Side-chain swaps in a minibinder against ribosomal protein uS17

The starting design is a helical minibinder of 85 residues, modelled against the strands and loops of uS17, a protein of the bacterial small ribosomal subunit.

Target sequence: MKKRLEGTVVSDRMDKTRVVLVTRSRIHPMYHKELKKSERYKVDDPRNESRTGDRILIEECRPLSREKHWRLLKVIKSNVDYDGTVEDNLGGGG

Starting design: SKRFWELLDAMLDFIKEFPDEDALRFAIKVSRTEDIDELERYMRDLKRKMRRKKLSKRLRRLFRNVVRAFNEYIEELREEEAANQ

Here is the predicted structure of the unmutated complex.
Amino acid sequence: MKKRLEGTVVSDRMDKTRVVLVTRSRIHPMYHKELKKSERYKVDDPRNESRTGDRILIEECRPLSREKHWRLLKVIKSNVDYDGTVEDNLGGGG
Amino acid sequence: SKRFWELLDAMLDFIKEFPDEDALRFAIKVSRTEDIDELERYMRDLKRKMRRKKLSKRLRRLFRNVVRAFNEYIEELREEEAANQ
């Protein structure tokens, strides 16, 4: 069973490769408050379909290199504009 | 650029400990441009926003690493501009 994660592209500077930040929330069992945990991943995007700011779905795959064990499955939300007042989840902002 | 990746690493290390929308926006904006004036404006805005958040001592140390990596990246970009003239 291959794992799937949802994250935000933070860099598209490498050809066919994306740096993706995945943030998860957990409830701390002792304090009962939200804990956020972020991890970075290098993600294979062989058709260069995703851009910095996009929300994407990634899937665990066979190692494509020492650092790439994940691939782009699909772009969930594209063209997230962080230069304006627009919240994340607006496909028209770009 | 080696300095860009060091900056990105420092920024993601900070965001790992302080998941913050302004910090994530900064990471995205910095990744989208190599214009030095824009980058310096983004850093000034980030510093202002982080000061208002009253970061812990540990988070302030991580943020200083971001600023150091940013300054090194800017220096690299300035050297590249000079070499291309």

The binder's first helix lies across the target's strands, with W5 against the target's S11, R13, M14 and V19, and L12 against the target's V10 and R40. The binder's D9 and D13 form salt bridges with that same R40. The second helix rests I28 on the target's T52 and G53, while the binder's F4, V30, S31, E34 and Y73 gather around R13 in a target loop.

All structures and effects described here come from computation, and none from experiment. Each variant makes one swap in the binder and is compared with the incumbent, the best design so far.

The first variant swaps L to E at position 8, in the first helix, and the modelled interaction gets much weaker. The leucine only grazes the target's V10, S11 and V19, yet with glutamate the binder cannot be placed reliably. A likely reason is that a charge beside valines loses water without gaining a partner. The starting design remains the incumbent.

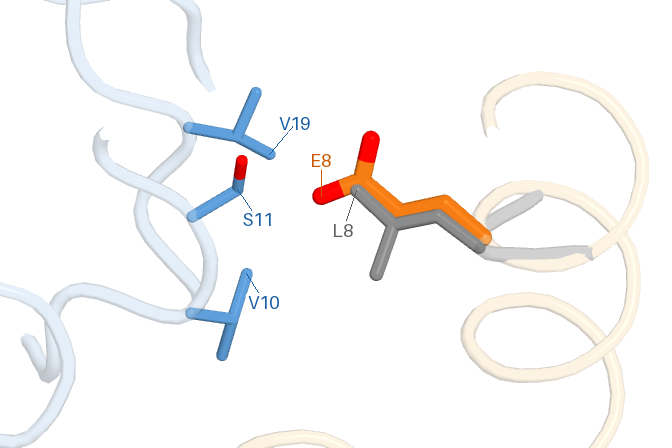
L to E at position 8, with the old side chain in gray, the new one in orange and the target's V10, S11 and V19 in blue. Each close-up shows one of several predicted models, with close polar atoms joined by dashes; the description keeps to bonds found in a majority of the models.

Swapping D to Q at position 9, the next residue along, weakens the modelled interaction. Aspartate forms a salt bridge with the target's R40, whereas neutral glutamine hardly meets it. The charge appears to matter here, and D9 stays.

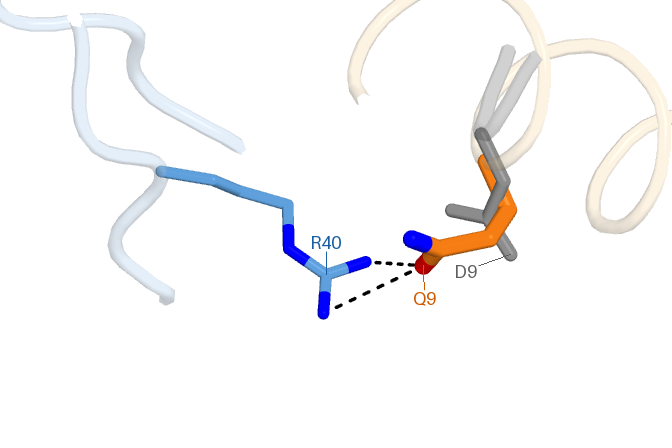
D to Q at position 9, beside the target's R40.

With S to Q at position 31, in the second helix, the modelled interaction becomes far weaker. Serine hydrogen bonds to the backbone of the target's V10 and also has a backbone hydrogen bond with the target's R13. The variant has no dependable bound arrangement, perhaps because glutamine is too long for a place so near the target's main chain. It is set aside.

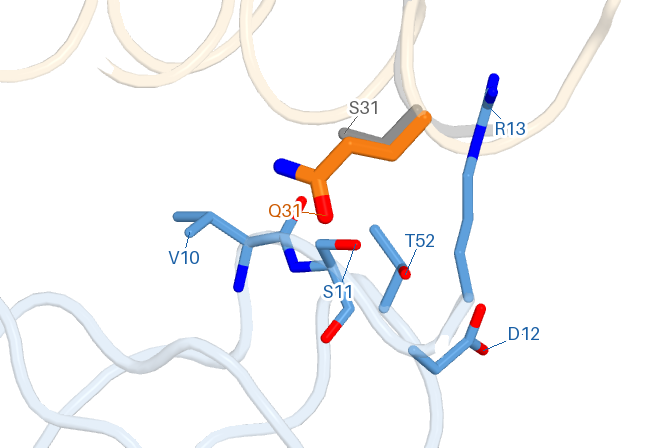
S to Q at position 31, among the target's V10, S11, D12, R13 and T52.

The swap of I to L at position 28, also in the second helix, makes the modelled interaction much weaker. Isoleucine rests against the target's T52 and G53, and with leucine the docking becomes uncertain. The two side chains have the same size but branch differently, which suggests that shape matters against this loop and strand. The incumbent keeps I28.

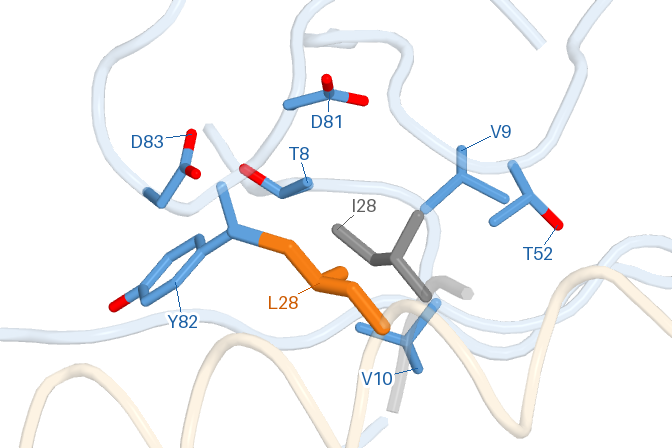
I to L at position 28, with target residues including V9, V10, T52 and Y82.

Changing R to E at position 25, earlier in that helix, leaves the modelled interaction about the same. Arginine has no lasting contact with the target, and glutamate merely brushes the target's Y82. Even a charge reversal can pass unnoticed at the rim of an interface. The swap is not kept.

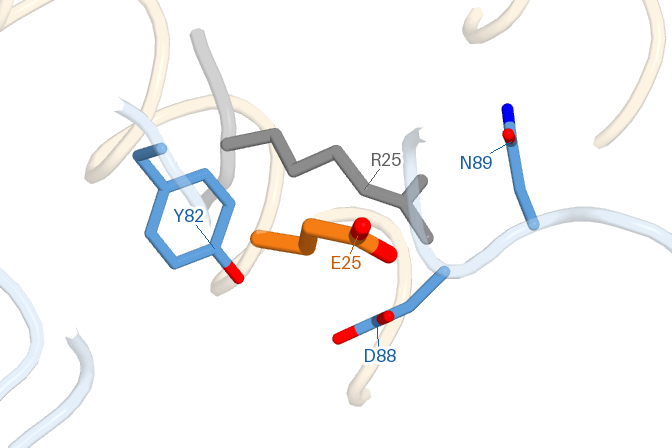
R to E at position 25, near the target's Y82, D88 and N89.

Back in the first helix, L to F at position 12 weakens the modelled interaction greatly. Leucine sits against the target's V10 and R40, and the phenylalanine variant finds no convincing placement. Both residues are hydrophobic, so the trouble is probably the larger, rigid ring. Leucine stays.

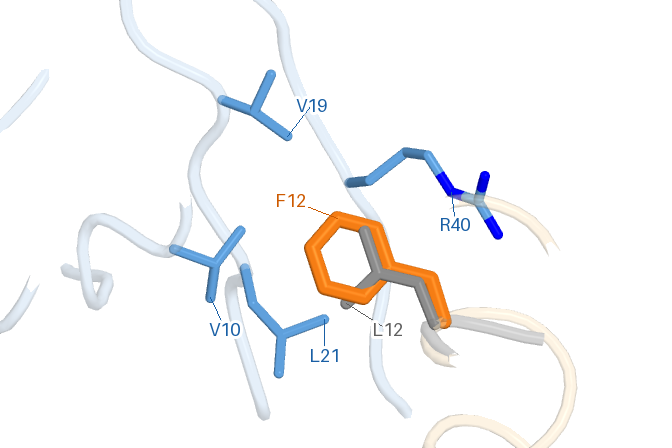
L to F at position 12, with the target's V10, V19, L21 and R40.

When the swap is V to F at position 30, in the second helix, the modelled interaction gets weaker. Valine's backbone hydrogen bond with the target's R13 gives way to a glancing contact, and the binder's I28 loses its packing against the target's T52 and G53. The ring may shift how the helix sits, so that a side-chain swap disturbs both a backbone contact and a neighbour. The incumbent stands.

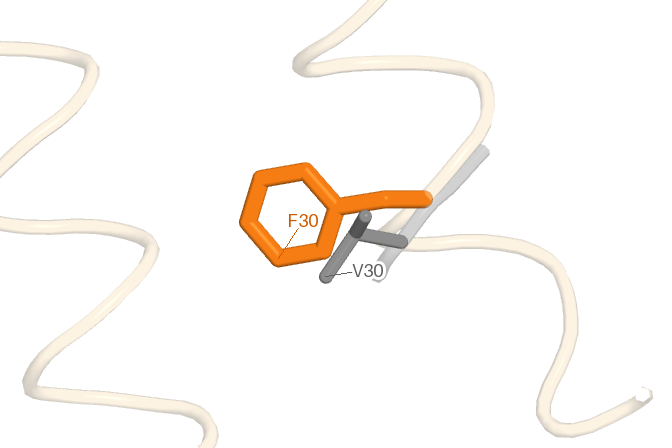
V to F at position 30, with no target residue near enough to show.

In the fourth helix, Y to W at position 73 gives a much weaker modelled interaction. Tyrosine hydrogen bonds to the target's R13, and with tryptophan no trustworthy complex emerges. Tryptophan is bulkier and lacks the hydroxyl that can accept a hydrogen bond from arginine, and either difference could be responsible. Y73 is retained.

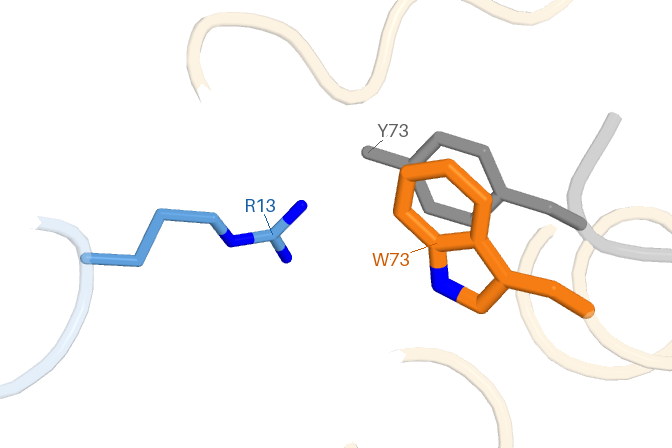
Y to W at position 73, beside the target's R13.

In the third helix, L to F at position 46 gives a much stronger modelled interaction. Neither residue makes a sustained contact with the target, so the contacts do not explain the gain. Phenylalanine might fill out the binder's own core and steady the helices that face the target, but that is conjecture. This variant becomes the incumbent, and F46 is carried forward.

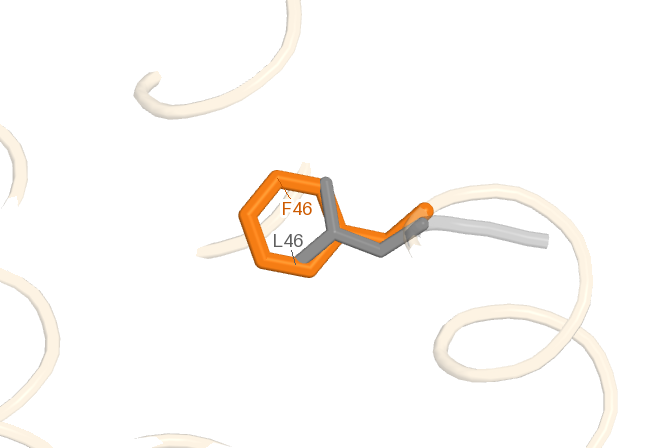
L to F at position 46, with no target residue near enough to show.

The next variant swaps D to P at position 13, and the modelled interaction gets far weaker. Aspartate reaches from the first helix to form a salt bridge with the target's R40, while the proline variant has no clear seat on the target. Proline removes the charge, but it also lacks the backbone amide hydrogen that a helix relies on. This variant alone cannot separate those effects, and it is dropped.

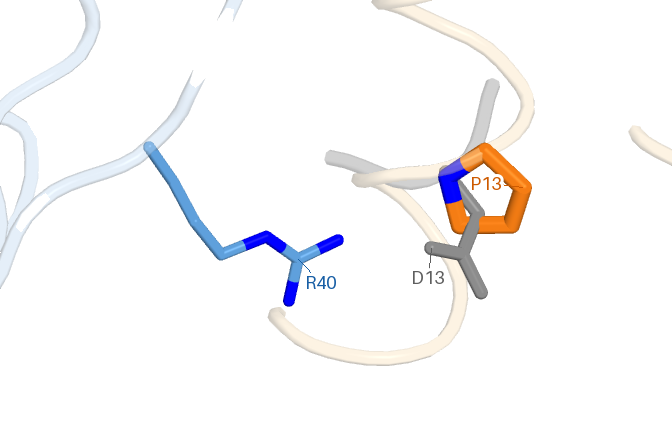
D to P at position 13, beside the target's R40.

Swapping S to D at position 31 strengthens the modelled interaction. Serine's hydrogen bond to the backbone of the target's V10 goes, while the backbone hydrogen bond with the target's R13 remains. Aspartate adds a salt bridge to that arginine, and both packs against and hydrogen bonds to the target's S11 and T52. These gains seem to outweigh the like charge of the target's nearby D12. Read alongside the glutamine variant, this suggests a site for a short polar side chain, preferably acidic. D31 joins F46 in the incumbent.

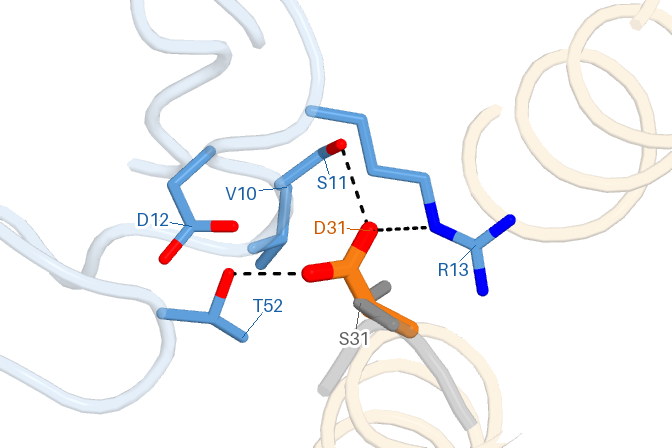
S to D at position 31, among the target's V10, S11, D12, R13 and T52.

With L to W at position 24, in the second helix, the modelled interaction is much weaker. Leucine lies only lightly against the target's V10 and L21, but tryptophan leaves the binder's position unresolved. A light contact need not mean there is room to spare, and the large ring probably crowds its surroundings. L24 stays.

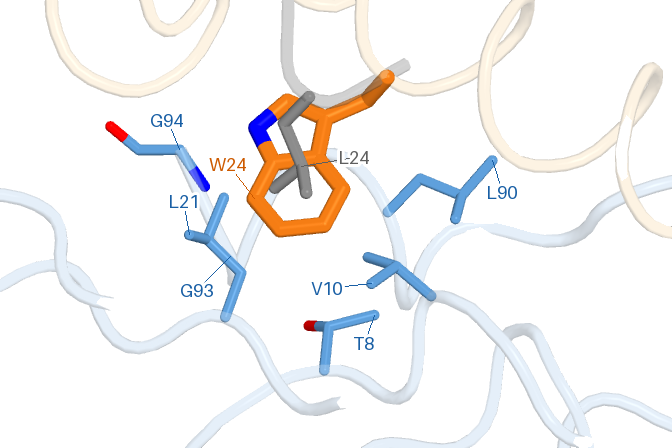
L to W at position 24, with target residues including T8, V10 and L21.

In the loop after the first helix, P to V at position 19 makes little difference to the modelled interaction. Proline leans on the target's K36, and valine extends this to the target's T23 and K37. Touching more of the target does not by itself improve a design, and the incumbent keeps its proline.

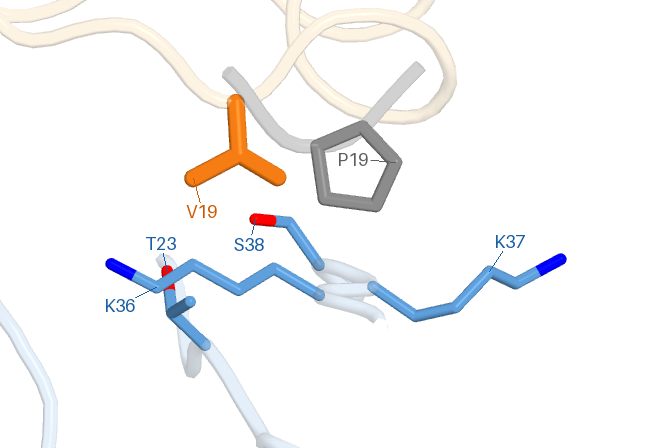
P to V at position 19, near the target's T23, K36, K37 and S38.

After a swap of L to E at position 12, the modelled interaction is far weaker. Where leucine nestles against the target's V10 and R40, glutamate yields no reliable complex. An acid might look attractive beside arginine, but it would presumably be partly buried against the valine as well. Since phenylalanine also fares badly, the site appears to need both leucine's hydrophobicity and its shape. The incumbent is unchanged.

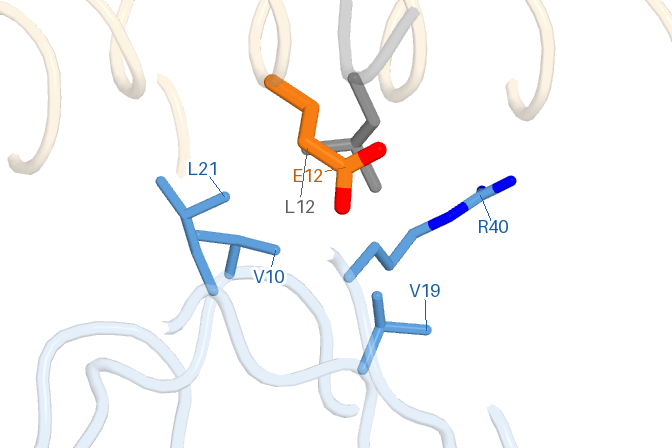
L to E at position 12, with the target's V10, V19, L21 and R40.

One helical turn further on, K to E at position 16 makes the modelled interaction stronger. Lysine only skims the target's S38 and E39. Glutamate settles against both, hydrogen bonds to the backbone of the target's R40 and forms a salt bridge with its side chain. The likely benefit is that a positive charge near arginine gives way to a complementary one that can also engage the strand's main chain. E16 is carried forward with D31 and F46.

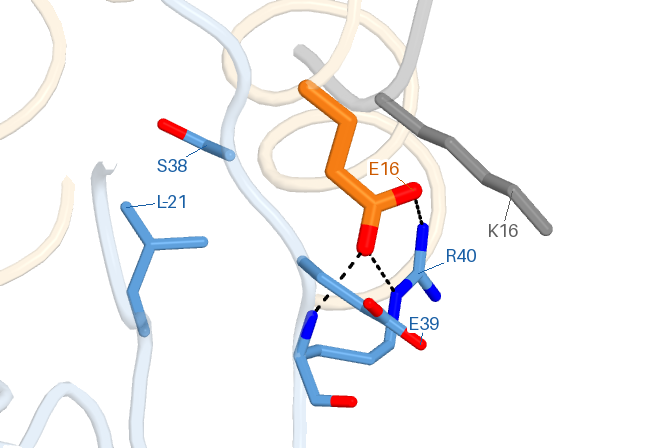
K to E at position 16, with the target's L21, S38, E39 and R40.

With K to N at position 29, in the second helix, the modelled interaction holds about level. The lysine lies against the target's D83 in the starting design but has no persistent partner in the incumbent, and asparagine only just reaches the target's Y82. The position seems to contribute little, and the swap is not adopted.

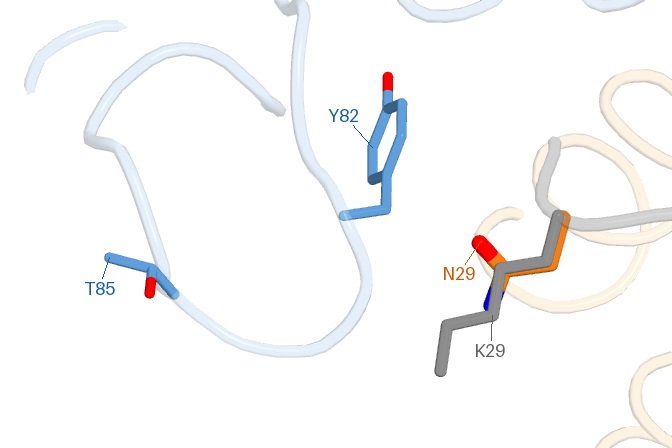
K to N at position 29, near the target's Y82 and T85.

Exchanging R to N at position 32, in the same helix, leaves the modelled interaction essentially unchanged. Arginine packs against the target's T52 and hydrogen bonds to its backbone and to the target's N79. Asparagine keeps only the packing, while the binder's D31 gains packing against the target's R13. That gain may offset the losses, or the hydrogen bonds may be worth little in competition with water. R32 stays.

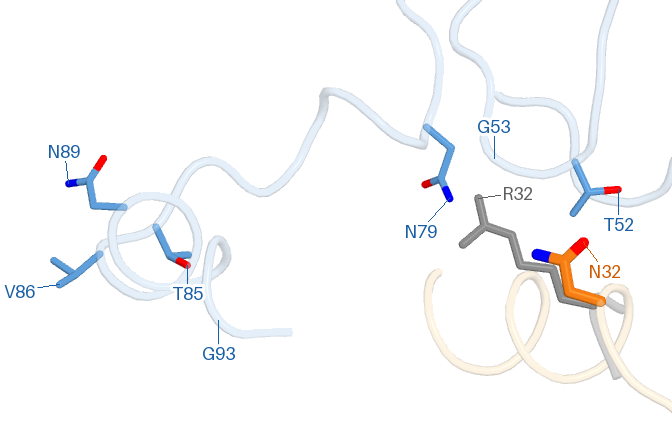
R to N at position 32, with target residues including T52, G53 and N79.

When the swap is D to A at position 13, the modelled interaction is about as strong as before. The salt bridge with the target's R40 disappears, leaving only a faint contact. That bridge is apparently dispensable, at least now that the binder's E16 engages the same arginine. Alanine suits a helix, so the earlier proline result more likely reflects backbone disruption than lost charge, although the two swaps are made in different incumbents. D13 remains.

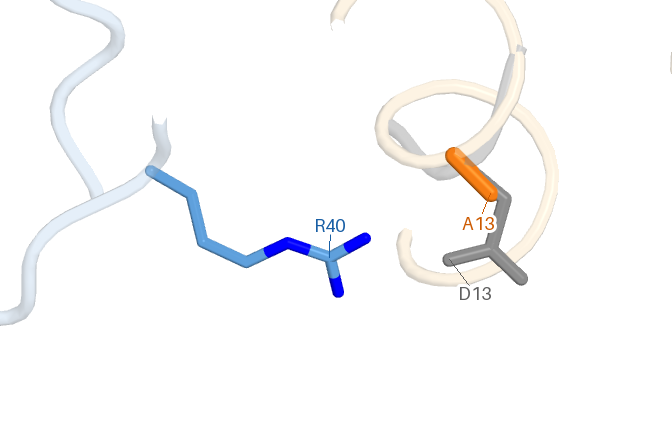
D to A at position 13, beside the target's R40.

In the loop after the second helix, E to Y at position 34 brings no clear change in the modelled interaction. Glutamate's salt bridge with the target's R13 is replaced by a hydrogen bond and packing from tyrosine. Arginine can partner both acids and aromatic side chains, and here the trade looks roughly even. The incumbent keeps E34.

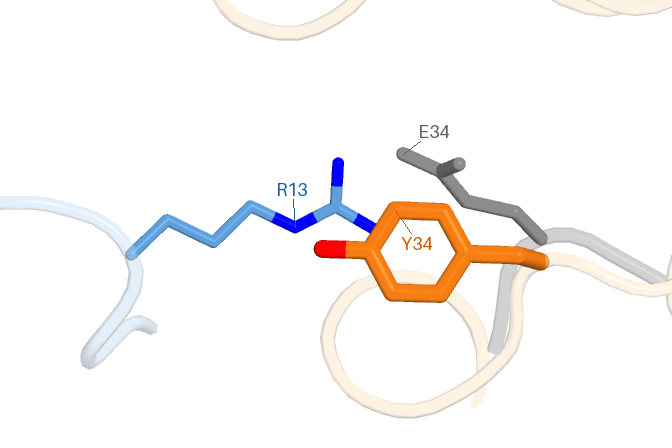
E to Y at position 34, beside the target's R13.

The best design overall carries K to E at position 16, S to D at position 31 and L to F at position 46. Its modelled interaction is much stronger than that of the starting design, and its interface is predicted with confidence.

Final design: SKRFWELLDAMLDFIEEFPDEDALRFAIKVDRTEDIDELERYMRDFKRKMRRKKLSKRLRRLFRNVVRAFNEYIEELREEEAANQ

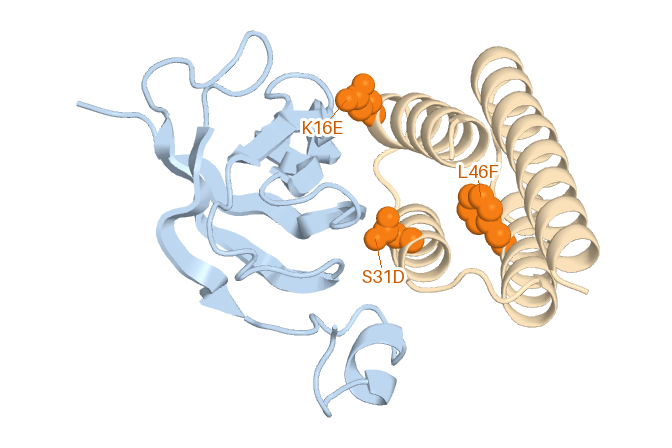
The final complex, with the target in pale blue, the binder in pale orange and the binder's swapped side chains E16, D31 and F46 as orange spheres.

The predictions favor a binder that supplies partners for the target's R13 and R40. Around the target's R13, they favor a short acid at binder position 31, tyrosine at 73 and a residue such as valine at 30 that preserves the backbone hydrogen bond, while either glutamate or tyrosine serves at 34. The binder's F4 and W5 also pack there, though no variant tests them. Around the target's R40, they favor acids at binder positions 9 and 16, and with those present position 13 accepts alanine.

Between these polar sites, the predictions favor aliphatic side chains of particular shapes: leucine at binder positions 8, 12 and 24, near the target's V10, and isoleucine at 28, against the target's T52 and G53. Away from the interface they strongly favor phenylalanine at binder position 46, whereas the swaps tried at 19, 25, 29 and 32 matter little. The binder changes they disfavor are acids at 8 or 12, larger aromatic side chains at 12, 24, 30 or 73, glutamine at 9 or 31, leucine at 28, and proline within the first helix at 13.